A helical minibinder against a Micrococcaceae thioesterase

The starting design was a minibinder of 69 residues that laid its first two helices against a thioesterase from Micrococcaceae.

The target sequence, which may be one domain of the protein, was: MSNFDHIKTIATPIDIQLRWSDQDINGHVNNARILTLMEEARIRATKQWTDTVPGLSGPRRVVRALNSIFNHEAHYGKETTVWVWIPKIGNTSFIFGHLLAQDGQPCVYTEVTMVVVDEHTGQPKPHDEEFRRILEAHSGPAFDSRIGSPRHRIEGGMKGQHLAGNQ

The binder began as: MKPSEETLMKMYSVLVEKIDEFRAAGLSTEQIYETRYRLRLELDKNPDLTSKEAIAEAYRKLAEELENQ

This is the structural model for those sequences.
């Protein structure tokens, strides 16, 4: 089973409606626009996970880091899904994984590192137990963005290597 | 045959309820992921597996299998 097939069994699919105007003058969806679509996807996915009504106060979260790999261009007119899950959970942080695919082809993989902070002090804050359990239920392996690229290879047994992982 | 969105949400909701139990039984994080993965494959094969109670029982059986490995 491919790494993408595995991710599809655990990730939350978010269907994205592209607009013709999402494309730039180069005839493909602009990279900055893709990152905006990833944000929409993780917001919609986490609303499904938390079973909470928008408008309730909760721990503040800030983006600490964002890493994207653009393997294939995205185009208007193709069915587009962003697969959302949790590749990593730290004590005060976690990583959203976002895999944008069109017509079954993975195009863009984005990891966003979030830090949960105390609303008043702004300092990193450990996850409460209910939230940690929700993150764990939706966690899984990182997408191996090297699969399908011109330089893809399997080196030294993948069991000991974390070439796509953020640590 | 894909499970409905409602059924998938039950799969995750039941796992949220059972994670501490699985850890107390000695399952590693990787074994818990494997249990969820096998359950998802079971849902793909068995579209009538839709009740929370049936899903919870399926989790219990899968966790026992992995614990014995």
């Amino acid at each position: 089973m491919s790494n993408f097939d595995h991710i599809k069994t655990i990730a939350t699919p978010i269907d994205i409606q592209l607009r013709w105007s999402d494309q730039d003058i180069n005839g493909h969806v602009n990279n900055a626009r893709i990152l905006t679509l990833m944000e929409e996807a993780r917001i919609r996915a986490t609303k499904q996970w938390t079973d909470t009504v928008p408008g309730l106060s909760g721990p503040r979260r800030v983006v600490r880091a964002l890493n994207s790999i653009f393997n294939h261009e995205a185009h208007y007119g193709k069915e587009t899904t962003v697969w959302v899950w949790i590749p990593k959970i730290g004590n005060t942080s976690f990583i959203f994984g976002h895999l944008l695919a069109q017509d079954g082809q993975p195009c863009v993989y984005t990891e966003v590192t979030m830090v949960v902070v105390d609303e008043h002090t702004g300092q990193p804050k450990p996850h409460d137990e209910e939230f940690r359990r929700i993150l764990e239920a939706h966690s899984g392996p990182a997408f191996d963005s090297r699969i399908g690229s011109p330089r893809h290879r399997i080196e030294g047994g993948m069991k000991g290597q974390h070439l796509a992982g953020n640590q | 045959m894909k499970p409905s969105e409602e059924t998938l949400m039950k799969m995750y909701s039941v796992l949220v309820e059972k994670i501490d139990e699985f850890r107390a039984a000695g399952l590693s994080t990787e074994q818990i992921y494997e249990t969820r993965y096998r359950l998802r494959l079971e849902l793909d094969k068995n579209p009538d597996l839709t009740s929370k109670e049936a899903i919870a029982e399926a989790y219990r059986k899968l966790a026992e299998e992995l614990e014995n490995q």

On binder helix 1, L15, V16 and I19 rested on the target helix carrying R133, I134, E136 and A137, while binder D20 and R23 formed salt bridges to it. Binder Y12 reached between that helix and target I10, and binder M9 lay against target Q48. From helix 2, Y33, R36, Y37 and R40 met the target's N-terminal segment and the region around its loop residue S139.

All structures and outcomes here were computed by modelling and comparing interfaces, not measured. Each round mutated the best design so far, called the reference, and was judged against it.

Round 1 introduced M9D, replacing the helix 1 methionine that touched target Q48. Predicted binding was reduced, and the starting design remained the reference. The variant could not be placed on the target with confidence. A short, negatively charged side chain may suit this spot poorly, although no contacts were available to show why.

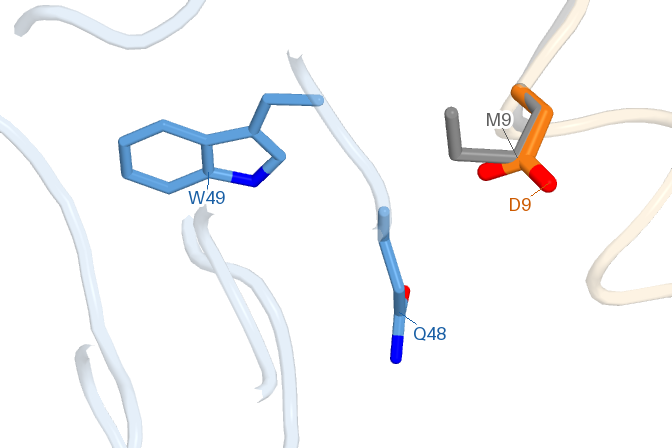
M9D near target Q48 and W49, with the variant overlaid on the reference pose, the old side chain in gray, the new one in orange and target residues in blue. In every panel, a dashed line is a polar contact in that particular model; some don't hold up in repeat predictions, and the text doesn't count them.

Round 2 made Y33R on helix 2, where the tyrosine lay against target S139 and formed a hydrogen bond with it. The calculation strongly favored the mutation, and the variant became the reference. Arginine kept both interactions with S139 and also reached target G140, while binder Y37 lost its contact with target H6. A long, flexible hydrogen-bond donor probably followed this loop better than a rigid ring did.

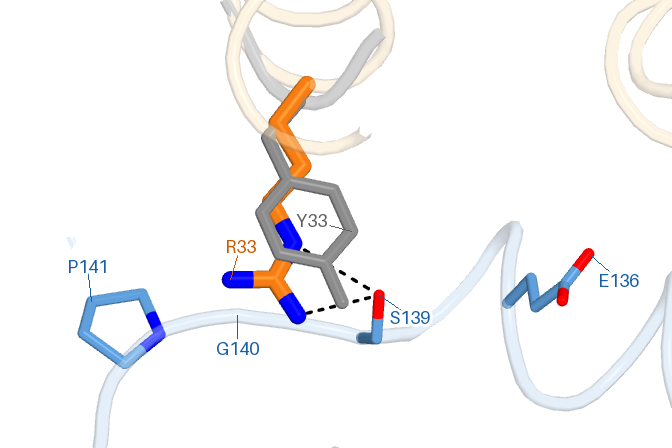
Y33R beside target E136, S139, G140 and P141.

In round 3, Y37Q replaced the helix 2 tyrosine that rested on target M1 and T9. This was predicted to destabilize the complex greatly, so tyrosine stayed. No reliable pose emerged. Glutamine can form hydrogen bonds, but it lacks the broad aromatic face that presumably covered this part of the target's N-terminal segment.

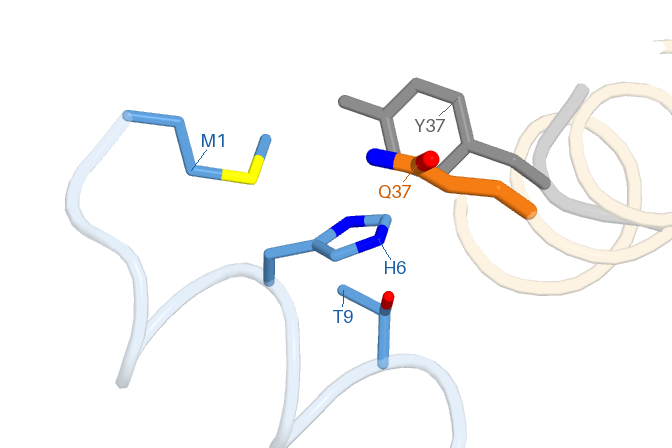
Y37Q with target M1, H6 and T9.

Round 4 tested V16W at the helix 1 valine that sat against target R133 and I134. Predicted binding was sharply reduced, and the mutation was dropped. The binder's placement became uncertain. The likely difficulty was size, since an indole ring needs far more room than valine where two helices lie close together.

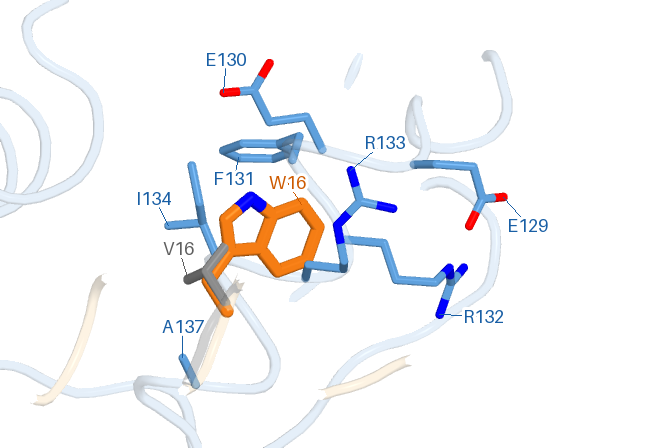
V16W overlaid on the reference pose, among target residues including E130, R133, I134 and A137.

Round 5 exchanged the same valine, the neighbor of target R133 and I134, for lysine in V16K. The change was computed to be highly unfavorable, and valine was retained. Again there was no dependable model of the complex. Lysine is both longer and charged, and it may have been forced into a partly buried site beside the like charge of target R133.

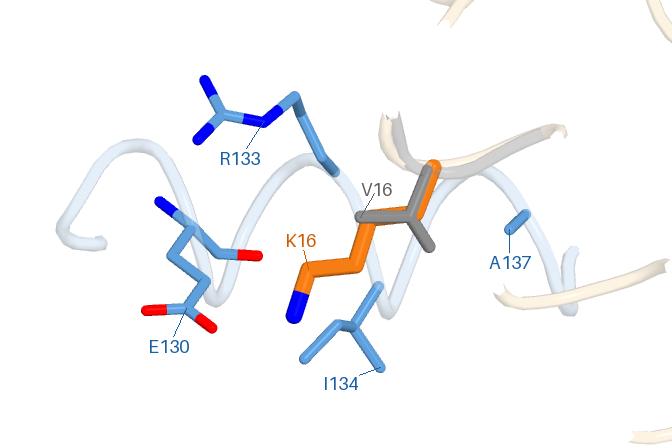
V16K superimposed on the reference pose, with target E130, R133, I134 and A137.

The mutation in round 6 was I19W, one turn along helix 1, where isoleucine contacted target R133 and E136 in the reference. It was strongly disfavored by the calculation and was set aside. The variant had no well-defined position on the target. Isoleucine can lie against the hydrocarbon portions of charged side chains, whereas tryptophan may have been bulky enough to hold the helices apart.

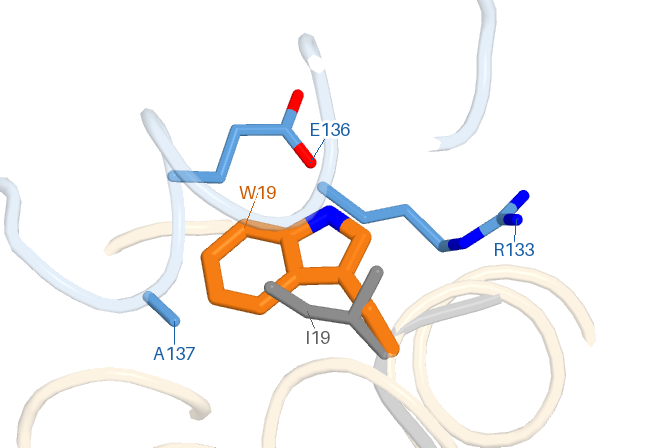
I19W overlaid on the reference pose, next to target R133, E136 and A137.

Round 7 combined R36K and Y37V on helix 2. The arginine had touched target I10 and donated hydrogen bonds to the backbone of target A137 and S139, while the tyrosine had covered target M1 and T9. The pair reduced predicted binding, and neither mutation was kept. Lysine reproduced the arginine's contacts, but valine met target H6 in place of the tyrosine's partners. Elsewhere, binder L8 gained a contact with target P13, and binder R40 lost its hydrogen bond to the backbone of target T9. A looser fit around T9 was a plausible cause, though the effects of the two mutations could not be separated.

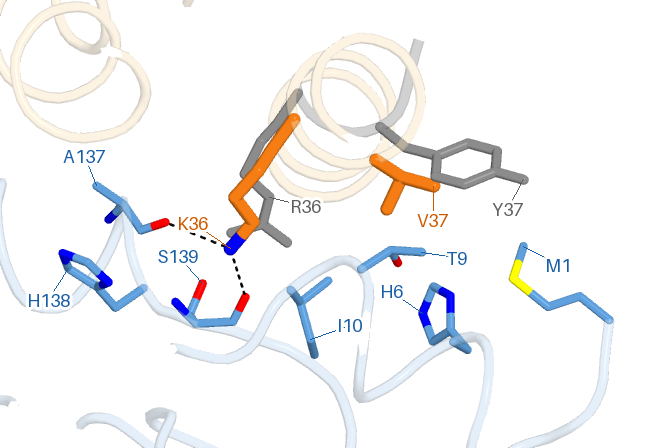
R36K and Y37V with target M1, H6, T9, I10, A137, H138 and S139.

Round 8 paired Y12R with L15M on helix 1. The tyrosine had hydrogen-bonded to the backbone of target I10 and leaned on target A137 and H138, and the leucine had also touched A137. Together the mutations were predicted to destabilize the complex severely, and the reference stood. The modelling gave no trustworthy arrangement. Losing a ring that linked two segments of the target could account for this, but the more flexible methionine may also have contributed.

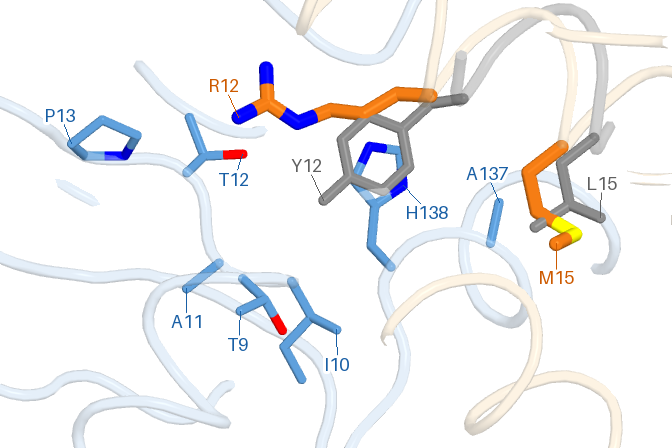
Y12R and L15M near target T9 through P13, A137 and H138.

In round 9, R33F replaced the arginine that hydrogen-bonded to target S139 and lay along S139 and G140. Predicted binding fell steeply, so arginine remained. Phenylalanine still touched S139 but made no hydrogen bond and did not reach G140. Binder D20 gained packing against target R133, while binder Y12 lost its contact with target A137. A purely nonpolar ring appeared to be a poor partner for this polar loop.

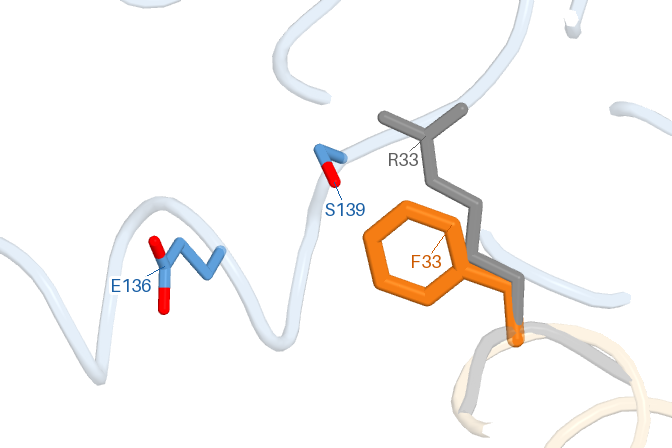
R33F beside target E136 and S139, with the reference binder overlaid on the variant's pose.

Round 10 made M9K, at a methionine that in the current reference rested on target W49. Predicted binding was improved, and this variant became the reference, carrying K9 along with R33. The lysine only grazed target Q48, so direct contacts did not explain the gain. Taken with the aspartate of round 1, the result suggested that positive charge suited this position better than negative charge.

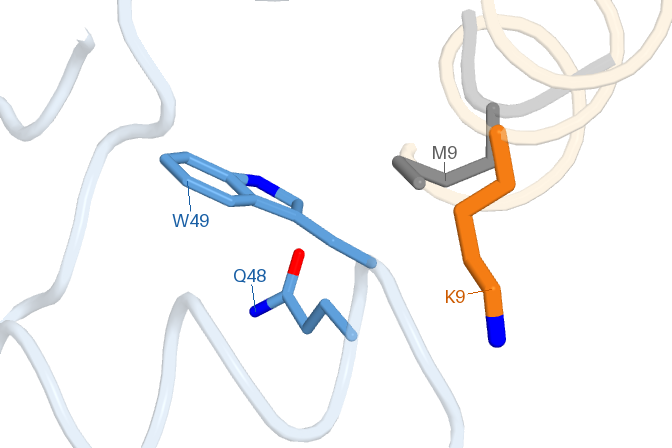
M9K with target Q48 and W49.

Round 11 applied R33Y, putting tyrosine back where arginine contacted target S139 and G140 and hydrogen-bonded to the serine. The calculation disfavored this by a wide margin, and R33 was kept. The ring settled against target G140 and P141 without a hydrogen bond, and binder I19 gained a contact with target R133. Tyrosine had also trailed arginine in the starting design, where it did bond to S139, so side-chain shape or charge probably mattered in addition to that bond.

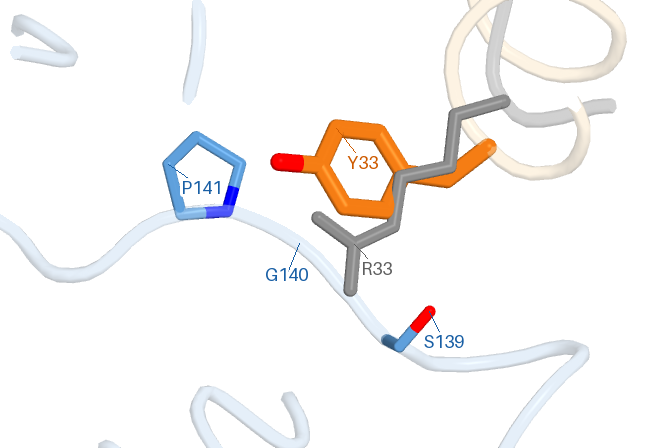
R33Y alongside target S139, G140 and P141.

Round 12 tried V16F at the valine lodged against target R133 and I134. A large reduction in predicted binding followed, leaving the reference as it was. No pose could be assigned with confidence. Phenylalanine preserved the nonpolar character of the site, so the simplest reading was that it, like tryptophan and lysine, was too large for the space.

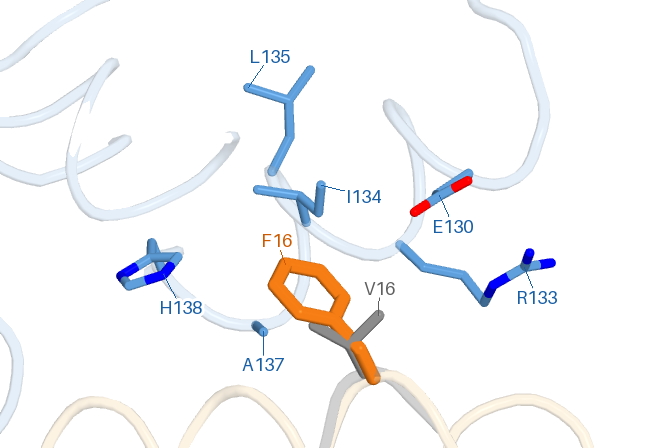
V16F laid over the reference pose, among target residues including R133, I134, A137 and H138.

In round 13, R23W changed the helix 1 arginine that formed a salt bridge with target E136. The mutation was computed to be very unfavorable and was discarded. The geometry of the complex was left in doubt. Tryptophan cannot pair its charge with a carboxylate as arginine does, being neutral, and the missing ion pair, the added bulk or both may have been responsible.

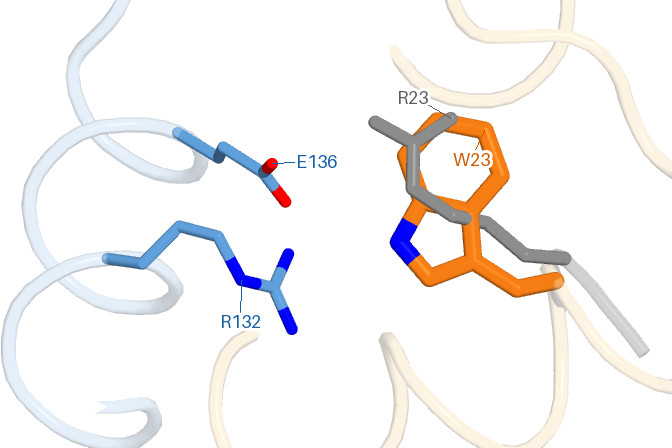
R23W overlaid on the reference pose, near target R132 and E136.

Round 14 introduced L15F at the helix 1 leucine that lay on target A137. This was predicted to destabilize the complex markedly, and leucine stayed. The variant yielded no reliable set of contacts. Because alanine is small, a partner resting on it comes close to the target backbone, perhaps leaving little room for a rigid aromatic ring.

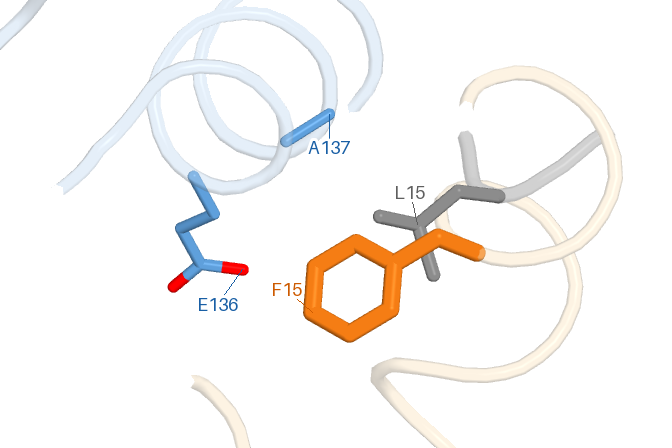
L15F next to target E136 and A137.

Round 15 brought together R23K, at the arginine paired with target E136, and L66V, at a helix 3 leucine with no consistent target contact. The combination was favored by the calculation, and both mutations passed into the reference. Lysine maintained the salt bridge, and valine likewise made no lasting contact with the target. Binder I19 gained target R133 as a partner and lost target A137, while binder D20 came close to the like charge of target E136. These shifts offered no clear explanation for the gain, and neither mutation could be credited alone.

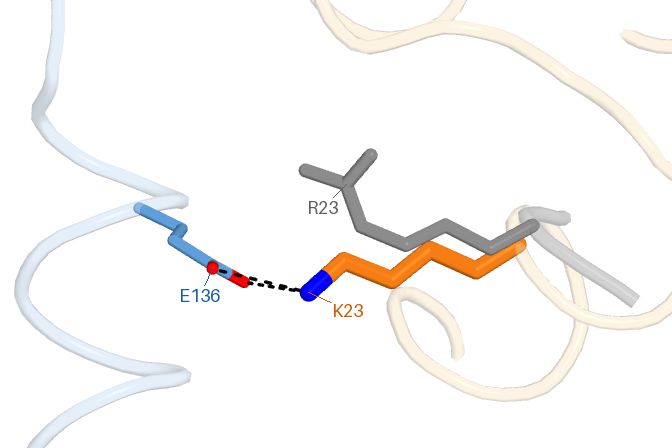
R23K with target E136.

Round 16 tested R40E on helix 2, where arginine lay against target T9 and hydrogen-bonded to the backbone of target K8 and T9. Predicted binding was greatly reduced, and the mutation was not carried forward. The binder could no longer be positioned reliably. Glutamate cannot donate hydrogen bonds to backbone carbonyls, and its negative charge would probably have been repelled by their oxygens.

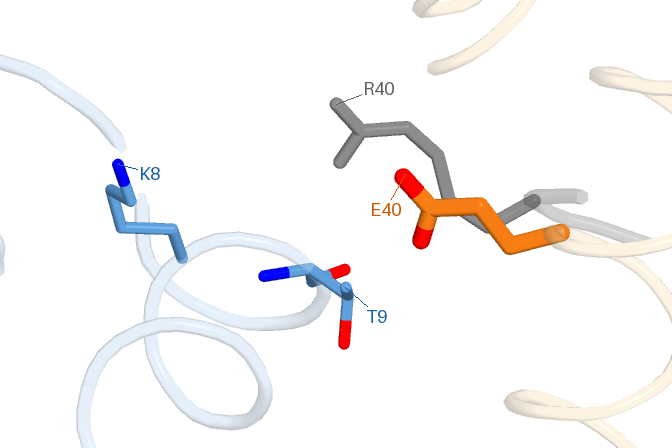
R40E beside target K8 and T9.

Round 17 made R33N, at the arginine that ran along target S139 and G140 and bonded to the serine. The change was computed to be unfavorable, and the reference was retained. Asparagine kept a hydrogen bond to S139 but lost the packing against both residues. The penalty was milder than for the aromatic replacements, suggesting that a short polar side chain supplied part of what arginine offered the loop.

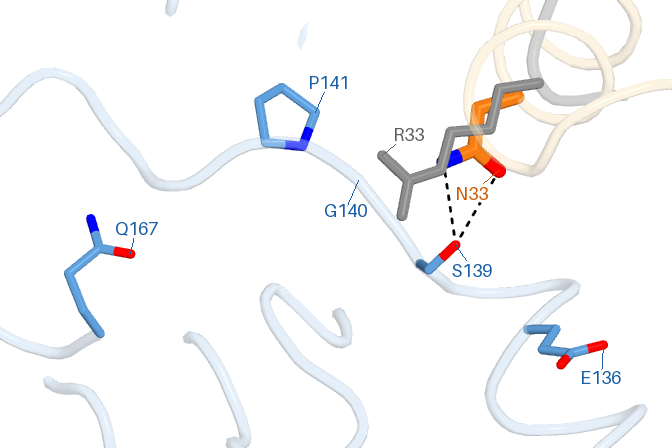
R33N with target E136, S139, G140, P141 and Q167.

The best design overall was the reference from round 15, which differed from the start by M9K, R23K, Y33R and L66V. Its predicted binding was greatly improved over the starting design, and its interface was modelled with confidence.

Its sequence was: MKPSEETLKKMYSVLVEKIDEFKAAGLSTEQIRETRYRLRLELDKNPDLTSKEAIAEAYRKLAEEVENQ

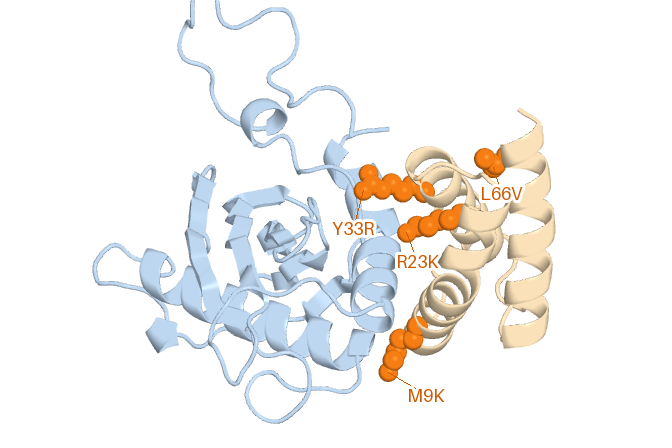
The whole final complex, with the target in pale blue, the binder in pale orange and the side chains that differ from the start as orange spheres.

On binder helix 1, the predictions favored aliphatic side chains of modest size, with L15, V16 and I19 fitted against target R133, I134, E136 and A137. Aromatic replacements at all three positions were strongly disfavored, as was lysine at 16. Binder Y12 linked this patch to the backbone of target I10, although it was only ever changed as part of a pair. Binder D20, which was not varied, paired with target R133, and a positive residue at binder position 23 paired with target E136. At binder position 9, lysine was preferred to methionine and aspartate was disfavored, even though the lysine made little contact.

On helix 2, the predictions favored long hydrogen-bond donors, with R33 along target S139 and G140, R36 at the backbone of target A137 and S139, and R40 at the backbone of target K8 and T9. Among them, the ring of binder Y37 covered target M1 and T9. The changes to avoid on this helix, by the calculation, were an aromatic or short side chain at 33, glutamine at 37, R36K together with Y37V, and a negative charge at 40.